The binder covered a surface of the target, a DUF4878 domain-containing protein from Rhodoferax, made up of a methionine-rich helical stretch and the strands beside it.

Target sequence: MHFTFKPLHILFATGTLLMLSACGGAPSEGDIKTAIEKQMTAEAKGMAQMGGKQASDMMKNLLPEIKSVKKIGCKEDGEKAYKCDVEMEVSQMGNTNKGIAPIRFVKGSDGWIASK

Starting binder sequence: SLLDLFKKLSEEERIAVLAGLFEIIKFGKFYFSDPENLKKFQKQNIEFMYKLIKETGLAETYDEAFDKVKEKYPDEEFSKEEFKEEYKEIENQ

Structure prediction before any mutation:
């Protein structure tokens, strides 16, 4: 009885470690900038929009612009929430202001929400 | 100029822009913990508020302008005293 040598099936495990980490970490500097810009503009725009298009168009010239964000550090502050020391450079009407503030961020379904 | 744009607005539109400026100034208290930087940000915006109110003739006084904003936005948490002292300092320059 002849043993026929079967071809060797080489299984390549091409993935070394597929760790899908649930990143429950602090917000990134990009997340911080987005959350703060959303808060800075939403309420001011809301007020002006009630006055109509011309009021809204004027308000666009008054809205602060965040030029830079630096995350100095964050601490956990509850479920999906962090209190971060944030340095911001803000430009408005041709003037620039730079400051550091503690800001609380809560992760919602549509991104991070800034609060005090 | 921004004043020229504002002068083309109706009184109702001017009040809406002023309400938006109130929110911008309140915003600074959340994002500048350093008193010097907060004061600089607030002064800059309140100086512009003075121009919007006085130089365009929206009102004679801060209290009058504030009352117009509060009448249009009665549910908003604006404090008349919040900006009054800084506004008076600018008015007296």
């Amino acid at each position: 009885m002849h043993f026929t040598f079967k071809p060797l099936h080489i299984l390549f495990a091409t993935g070394t470690l597929l760790m899908l980490s649930a990143c429950g970490g602090a917000p990134s500097e990009g997340d911080i900038k987005t959350a703060i810009e959303k808060q800075m503009t939403a309420e001011a725009k809301g007020m002006a929009q009630m006055g109509g298009k011309q009021a809204s168009d004027m308000m666009k010239n008054l809205l602060p612009e965040i030029k830079s964000v630096k995350k100095i550090g964050c601490k956990e502050d509850g479920e999906k929430a962090y209190k971060c020391d944030v340095e911001m450079e803000v430009s408005q009407m041709g003037n620039t202001n730079k400051g550091i503030a503690p800001i609380r961020f809560v992760k919602g379904s549509d991104g991070w929400i800034a609060s005090k | 100029s921004l004043l020229d744009l504002f002068k083309k607005l109706s009184e109702e539109e001017r009040i809406a822009v002023l309400a938006g400026l109130f929110e911008i100034i309140k915003f600074g208290k959340f994002y500048f913990s350093d008193p010097e930087n907060l004061k600089k940000f607030q002064k800059q915006n309140i100086e512009f508020m003075y121009k919007l109110i006085k130089e365009t003739g929206l009102a004679e006084t801060y209290d009058e302008a504030f009352d117009k904003v509060k009448e249009k936005y009665p549910d908003e948490e604006f404090s008349k005293e919040e900006f009054k002292e800084e506004y008076k300092e600018i008015e007296n320059q």

The binder's first two helices lay against the helical stretch, while the following loop and third helix reached the strands. Every structure and binding outcome here was a computer prediction, not a measurement. Each variant was compared with the template, the best design up to that point, and all mutations were in the binder.

## Variant 1: L2Y, F27L, D34E

Together, L2Y, F27L and D34E were predicted to be neutral. In the first helix, Tyr2 kept the target's Met93 and exchanged Asn61 for Leu62. The smaller Leu27, in the second helix, still reached the target's Gln39 and Met40 but traded Ile36 for Glu43. Loop position 34 remained peripheral.

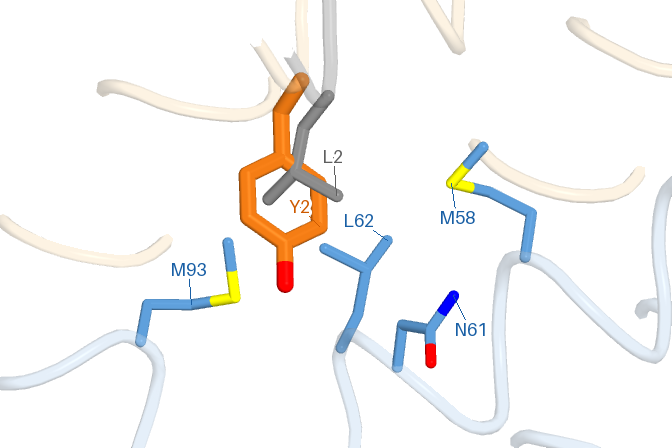
L2Y near the target's Met58, Asn61, Leu62 and Met93, with the old side chain gray, the new one orange and target residues blue. Each close-up shows one of several predicted models, with close polar atoms joined by dashes; the text goes by what most predictions agree on, which may be fewer bonds.

## Variant 2: A16G, L21F, E23N

The combination of A16G, L21F and E23N came out far behind in the prediction. Phe21 reached the target's Leu62, but Gly16 lost Ala48, and Asn23 only grazed Met47 where glutamate had rested against Glu43, Ala44 and Met47. Lost packing along the second helix, perhaps compounded by glycine's flexibility, seemed to outweigh any relief of repulsion from the target's Glu43.

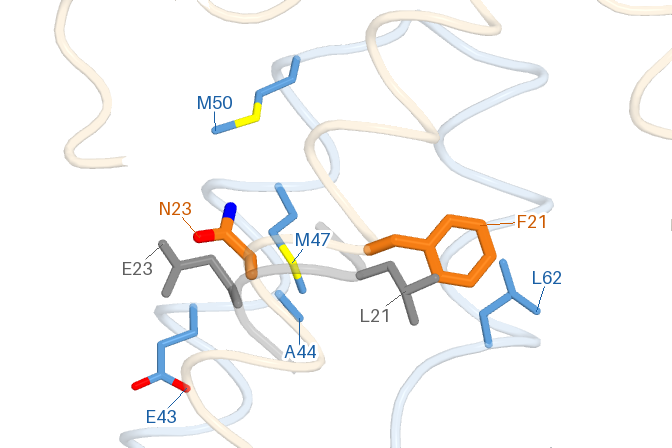
E23N and L21F beside the target's Glu43, Ala44, Met47 and Leu62.

## Variant 3: L2M, K40Y, E76A

L2M, K40Y and E76A left the prediction about level. Met2 exchanged the target's Met93 for Leu62, Tyr40 lay against Asn97 as lysine had, and Ala76 largely withdrew from Met47. Even the loss of a backbone hydrogen bond from the binder's Ser33 to the target's Ile100 brought no evident net cost.

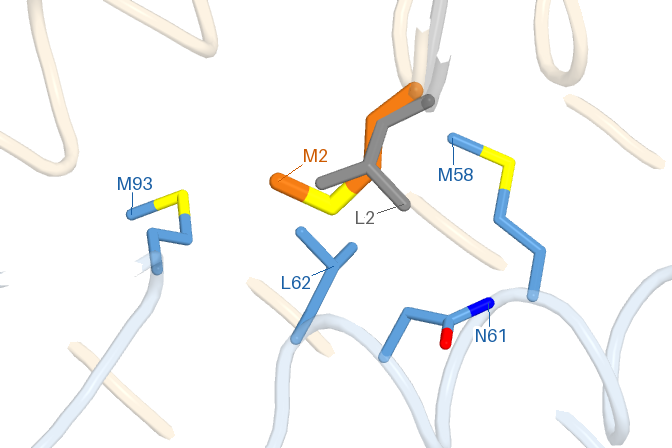
L2M beside the target's Asn61, Leu62 and Met93.

## Variant 4: L5F, L21M

Pairing L5F with L21M was predicted to be neutral. Both leucines had only skimmed the target, whereas Phe5 settled against its Asp57 and Met58, and Met21 against Leu62. The binder's Leu2 meanwhile lost the target's Met93. Added hydrophobic contact did not automatically improve the design.

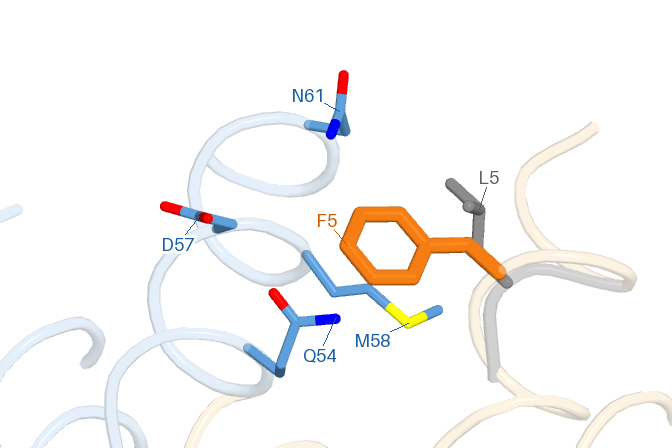
L5F near the target's Asp57, Met58 and Asn61.

## Variant 5: L2T, L5M

With L2T and L5M, the variant came out neither ahead nor behind. The short Thr2 gave up most of leucine's contact with the target's Asn61 and Met93, while Met5 engaged Met58. The start of the first helix appeared permissive, and the starting design remained the template.

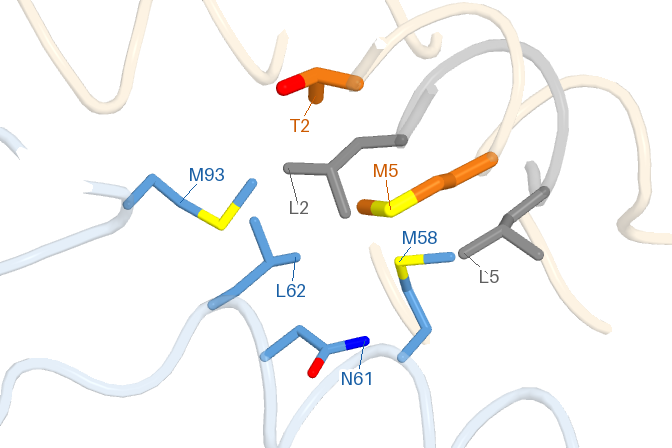
L2T and L5M near the target's Met58, Asn61 and Met93.

## Variant 6: E13W, L21M, F32Q

E13W, L21M and F32Q were jointly predicted to be strongly deleterious. The loop residue Phe32 had covered the target's Val90, Asn97, Lys98 and Gly99, but glutamine merely brushed Asn97. Trp13 met the target's Gly51 and Gln54, and Met21 again met Leu62. Losing a flat ring against the strands was a plausible cause, although the bulky tryptophan could also have disturbed the second helix, which lost contacts with the target's Ala44 and Met47.

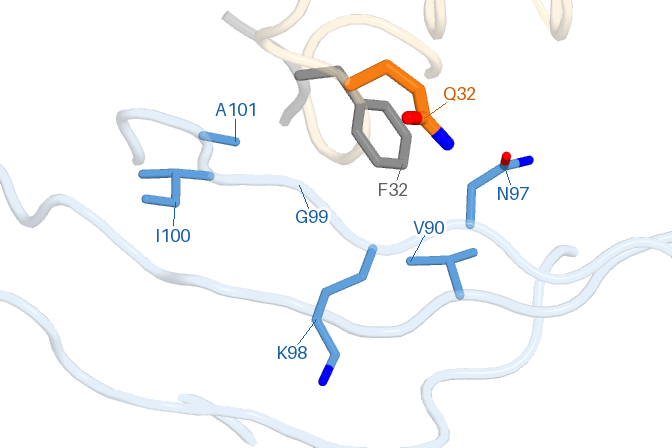
F32Q beside the target's Val90, Asn97, Lys98 and Gly99.

## Variant 7: Q44Y, Y73K

The prediction for Q44Y with Y73K was essentially unchanged. In the third helix, Tyr44 replaced hydrogen bonds to the target's Gln92 and Asn95 with packing against them. Lys73, in a later loop, kept contact with the target's Met47 but lost both Met50 and the hydrogen bond to the Met47 backbone. These bonds therefore seemed replaceable.

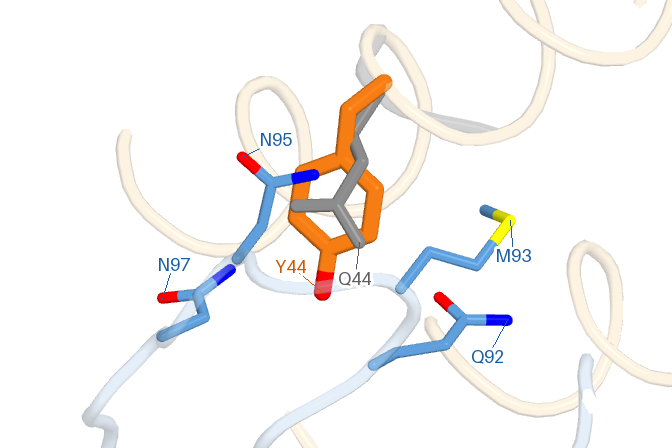
Q44Y beside the target's Gln92 and Asn95.

## Variant 8: L5Q, N37E

L5Q combined with N37E came out ahead in the prediction. Gln5 turned a glancing contact into packing against the target's Met58 and a hydrogen bond to Asn61. Glu37, in the third helix, kept asparagine's bond to the backbone of the target's Lys98, added one to Asn97 and lay against Lys98, whose positive charge may have suited it. The binder's Tyr31 also formed a backbone hydrogen bond with the target's Ile100. Neither mutation could be credited alone, and both entered the new template.

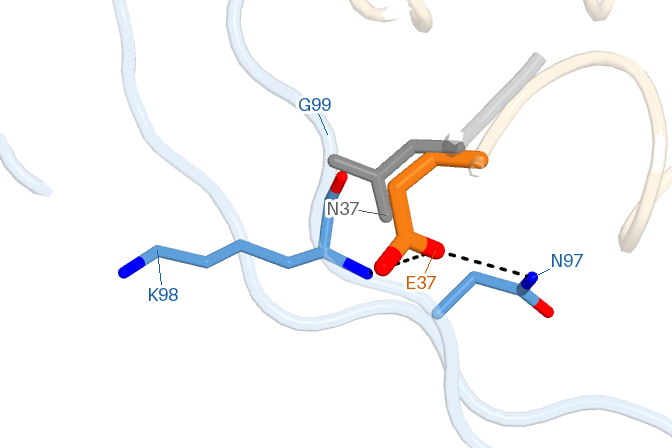
N37E beside the target's Asn97, Lys98 and Gly99.

## Variant 9: L2M, K8R

Adding L2M and K8R was predicted to be neutral. Met2 reproduced leucine's contacts with the target's Asn61, Leu62 and Met93, and Arg8 lost only a marginal contact with Gln54. These conservative changes to the first helix left the interface much as it had been.

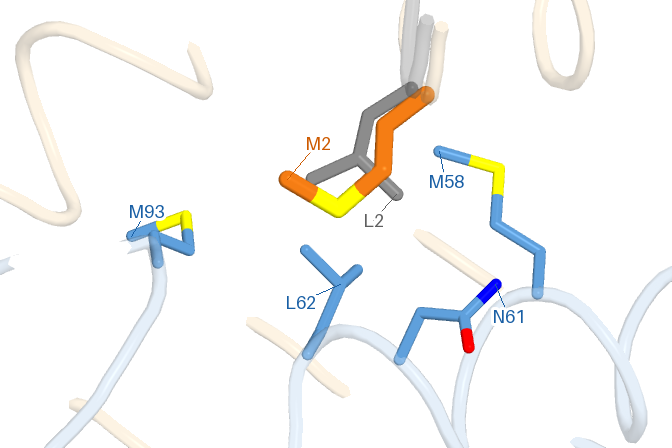
L2M near the target's Met58, Asn61, Leu62 and Met93.

## Variant 10: I24G, F48W, Y73D

A variant carrying I24G, F48W and Y73D fell far behind in the prediction. Ile24, in the second helix, had sat against the target's Leu62, Leu63 and Pro64, and glycine left this hydrophobic patch without its partner. Trp48 kept the target's Met93 but lost Leu62, while Asp73 retained only packing against Met47. Stripping nonpolar contact from around the target's Leu62 probably contributed, and the binder's Glu37 also let go of Lys98.

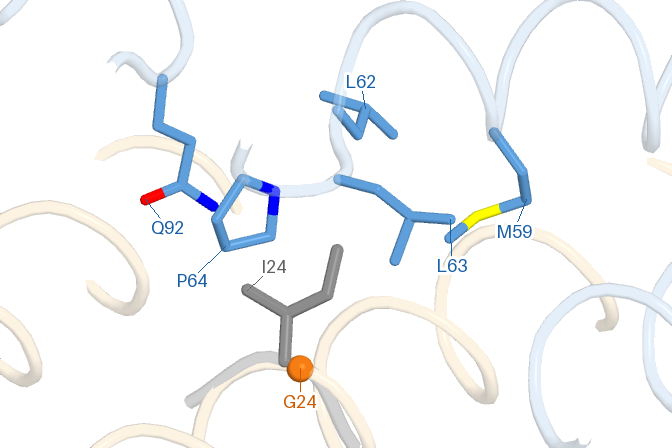
I24G beside the target's Leu62, Leu63 and Pro64.

## Variant 11: E13D, L21Q, Q44K

E13D, L21Q and Q44K proved deleterious in the prediction. Asp13 lay against the target's Ala55, and Gln21 preserved contact with Leu62. Lys44, however, lost glutamine's hydrogen bonds to the target's Gln92 and Asn97 and scarcely reached Asn95. Tyrosine had been tolerated here without such bonds, so the cost may have come from losing bonds and packing together. The binder's Glu37 again lost the target's Lys98.

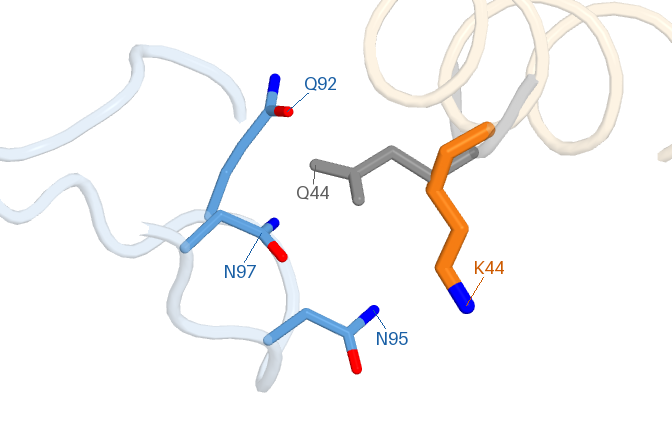
Q44K beside the target's Gln92, Asn95 and Asn97.

## Variant 12: S10T, A19G, L21I

No appreciable change was predicted for S10T, A19G and L21I. Loop position 10 stayed clear of the target, Ile21 maintained contact with its Leu62, and Gly19 loosened contact with Met47. Glycine in the second helix was thus tolerable at this position.

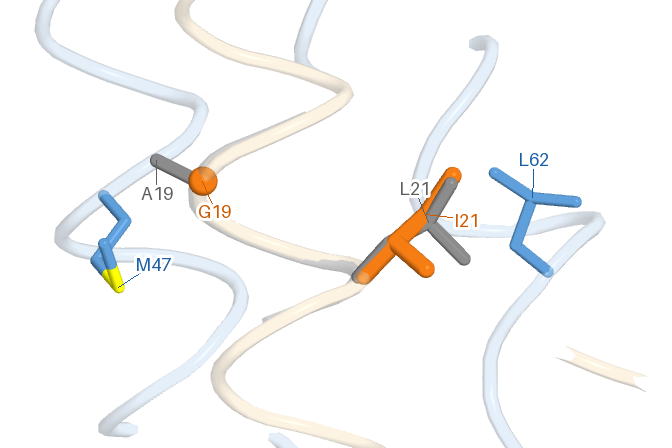
L21I and A19G near the target's Leu62 and Met47.

## Variant 13: L2Y, I24S

L2Y together with I24S was predicted to be highly deleterious. Tyr2 kept leucine's contacts with the target's Asn61, Leu62 and Met93, but the small, polar Ser24 lost Leu62 and only skimmed Leu63 and Pro64. The binder's Tyr31 also lost the target's Ile36 and its bonds to Gln39 and Ile100. Because L2Y had appeared in a neutral variant, losing Ile24 was the likelier cause.

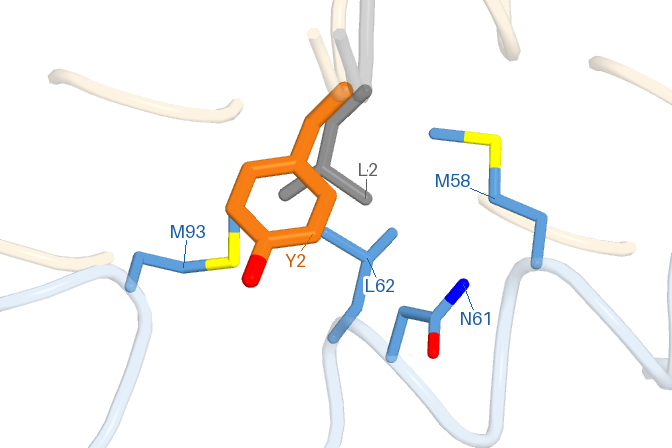
L2Y beside the target's Asn61, Leu62 and Met93.

## Variant 14: A19Y, Y31Q

The pair A19Y and Y31Q came out behind in the prediction. Tyr19 contacted the target's Met47, as alanine had. In the loop, Tyr31 had rested against the target's Ile36, Met88 and Ile103 while hydrogen-bonding to Gln39 and the Ile100 backbone, and glutamine kept only Met88. The ring probably helped seat the loop between the target's helix and strands.

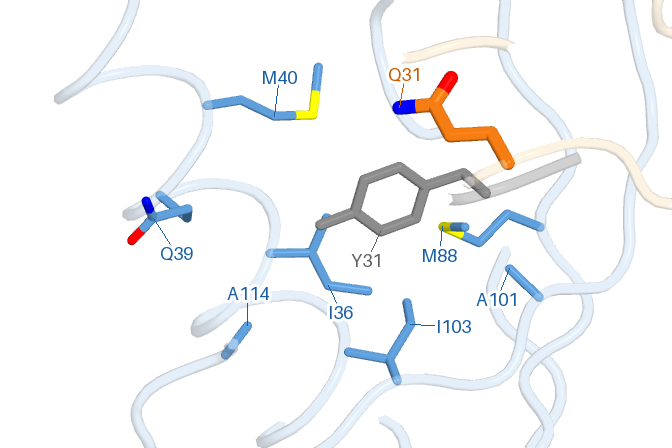
Y31Q among the target's Ile36, Gln39, Met88 and Ile103.

## Variant 15: F32Y, L52F, Y73F

F32Y, L52F and Y73F were predicted to be beneficial as a set. Tyr32 stayed against the target's Asn97, Lys98 and Gly99 but lost Val90. Phe52, in the third helix, left the target's Met58, and Phe73 kept Met47 and Met50 without tyrosine's hydrogen bond. Elsewhere, the binder's Phe6, Leu9 and Glu13 gained the target's Leu62, Met58 and Ala55, respectively, while Gln5 lost its bond to Asn61. These mixed changes did not clearly explain the gain. All three mutations passed into the template.

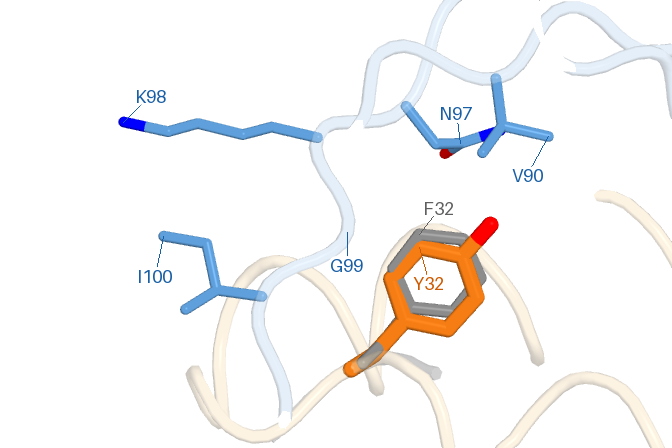
F32Y beside the target's Val90, Asn97, Lys98 and Gly99.

## Variant 16: V17E, G20M, F48L

The prediction put V17E, G20M and F48L far behind the template. Glu17 placed a charge against the target's nonpolar Met58 and Met59, where valine had met Ala55 and Met59. Met20 reached the target's Ala44, Met47, Met59 and Leu63, which glycine had at most grazed, and Leu48 lost Leu62. Burial of a charge, crowding at position 20 and loss of the ring were all plausible causes.

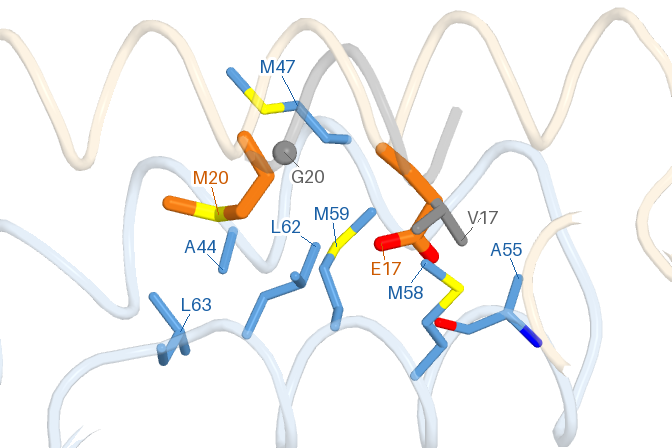
G20M and V17E among the target's Ala44, Met47, Ala55, Met58, Met59 and Leu63.

## The resulting design

Variant 15 was the best overall, carrying L5Q, F32Y, N37E, L52F and Y73F. It came out far ahead of the starting design in the prediction, and its interface was modelled with confidence.

Final binder sequence: SLLDQFKKLSEEERIAVLAGLFEIIKFGKFYYSDPEELKKFQKQNIEFMYKFIKETGLAETYDEAFDKVKEKFPDEEFSKEEFKEEYKEIENQ

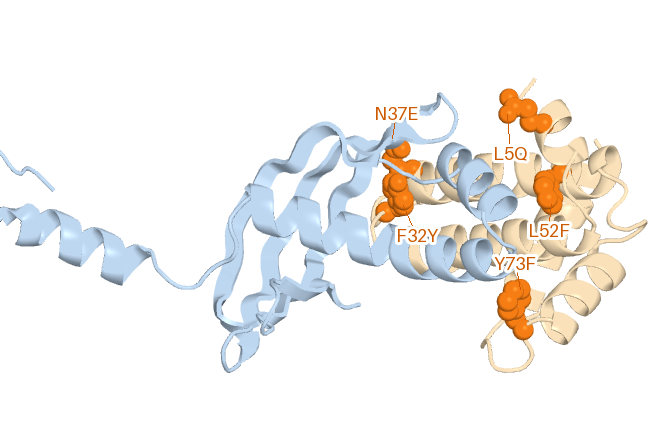
The final complex, with the target pale blue, the binder pale orange and side chains that differ from the start as orange spheres.

Although mutations were always tested in groups, the predictions favored a hydrophobic core against the target's helices. The clearest preference was for a sizeable nonpolar residue at binder position 24, facing the target's Leu62, Leu63 and Pro64. More tentatively, they favored keeping the binder's Ala16, Val17, Gly20 and Glu23 along the second helix, and Phe48 against the target's Leu62 and Met93.

Toward the strands, the predictions favored aromatic rings at binder positions 31 and 32, glutamate at 37 beside the target's Lys98, and glutamine or tyrosine at 44 near its Gln92. The binder's Gln5 and Phe73 suited the target's methionines, though position 5 also accepted other side chains, as did position 2. The changes to avoid were those found in variants predicted to bind less well, chiefly glycine or serine at binder position 24, glutamine at 31 or 32, lysine at 44, and charge at 17 combined with bulk at 20.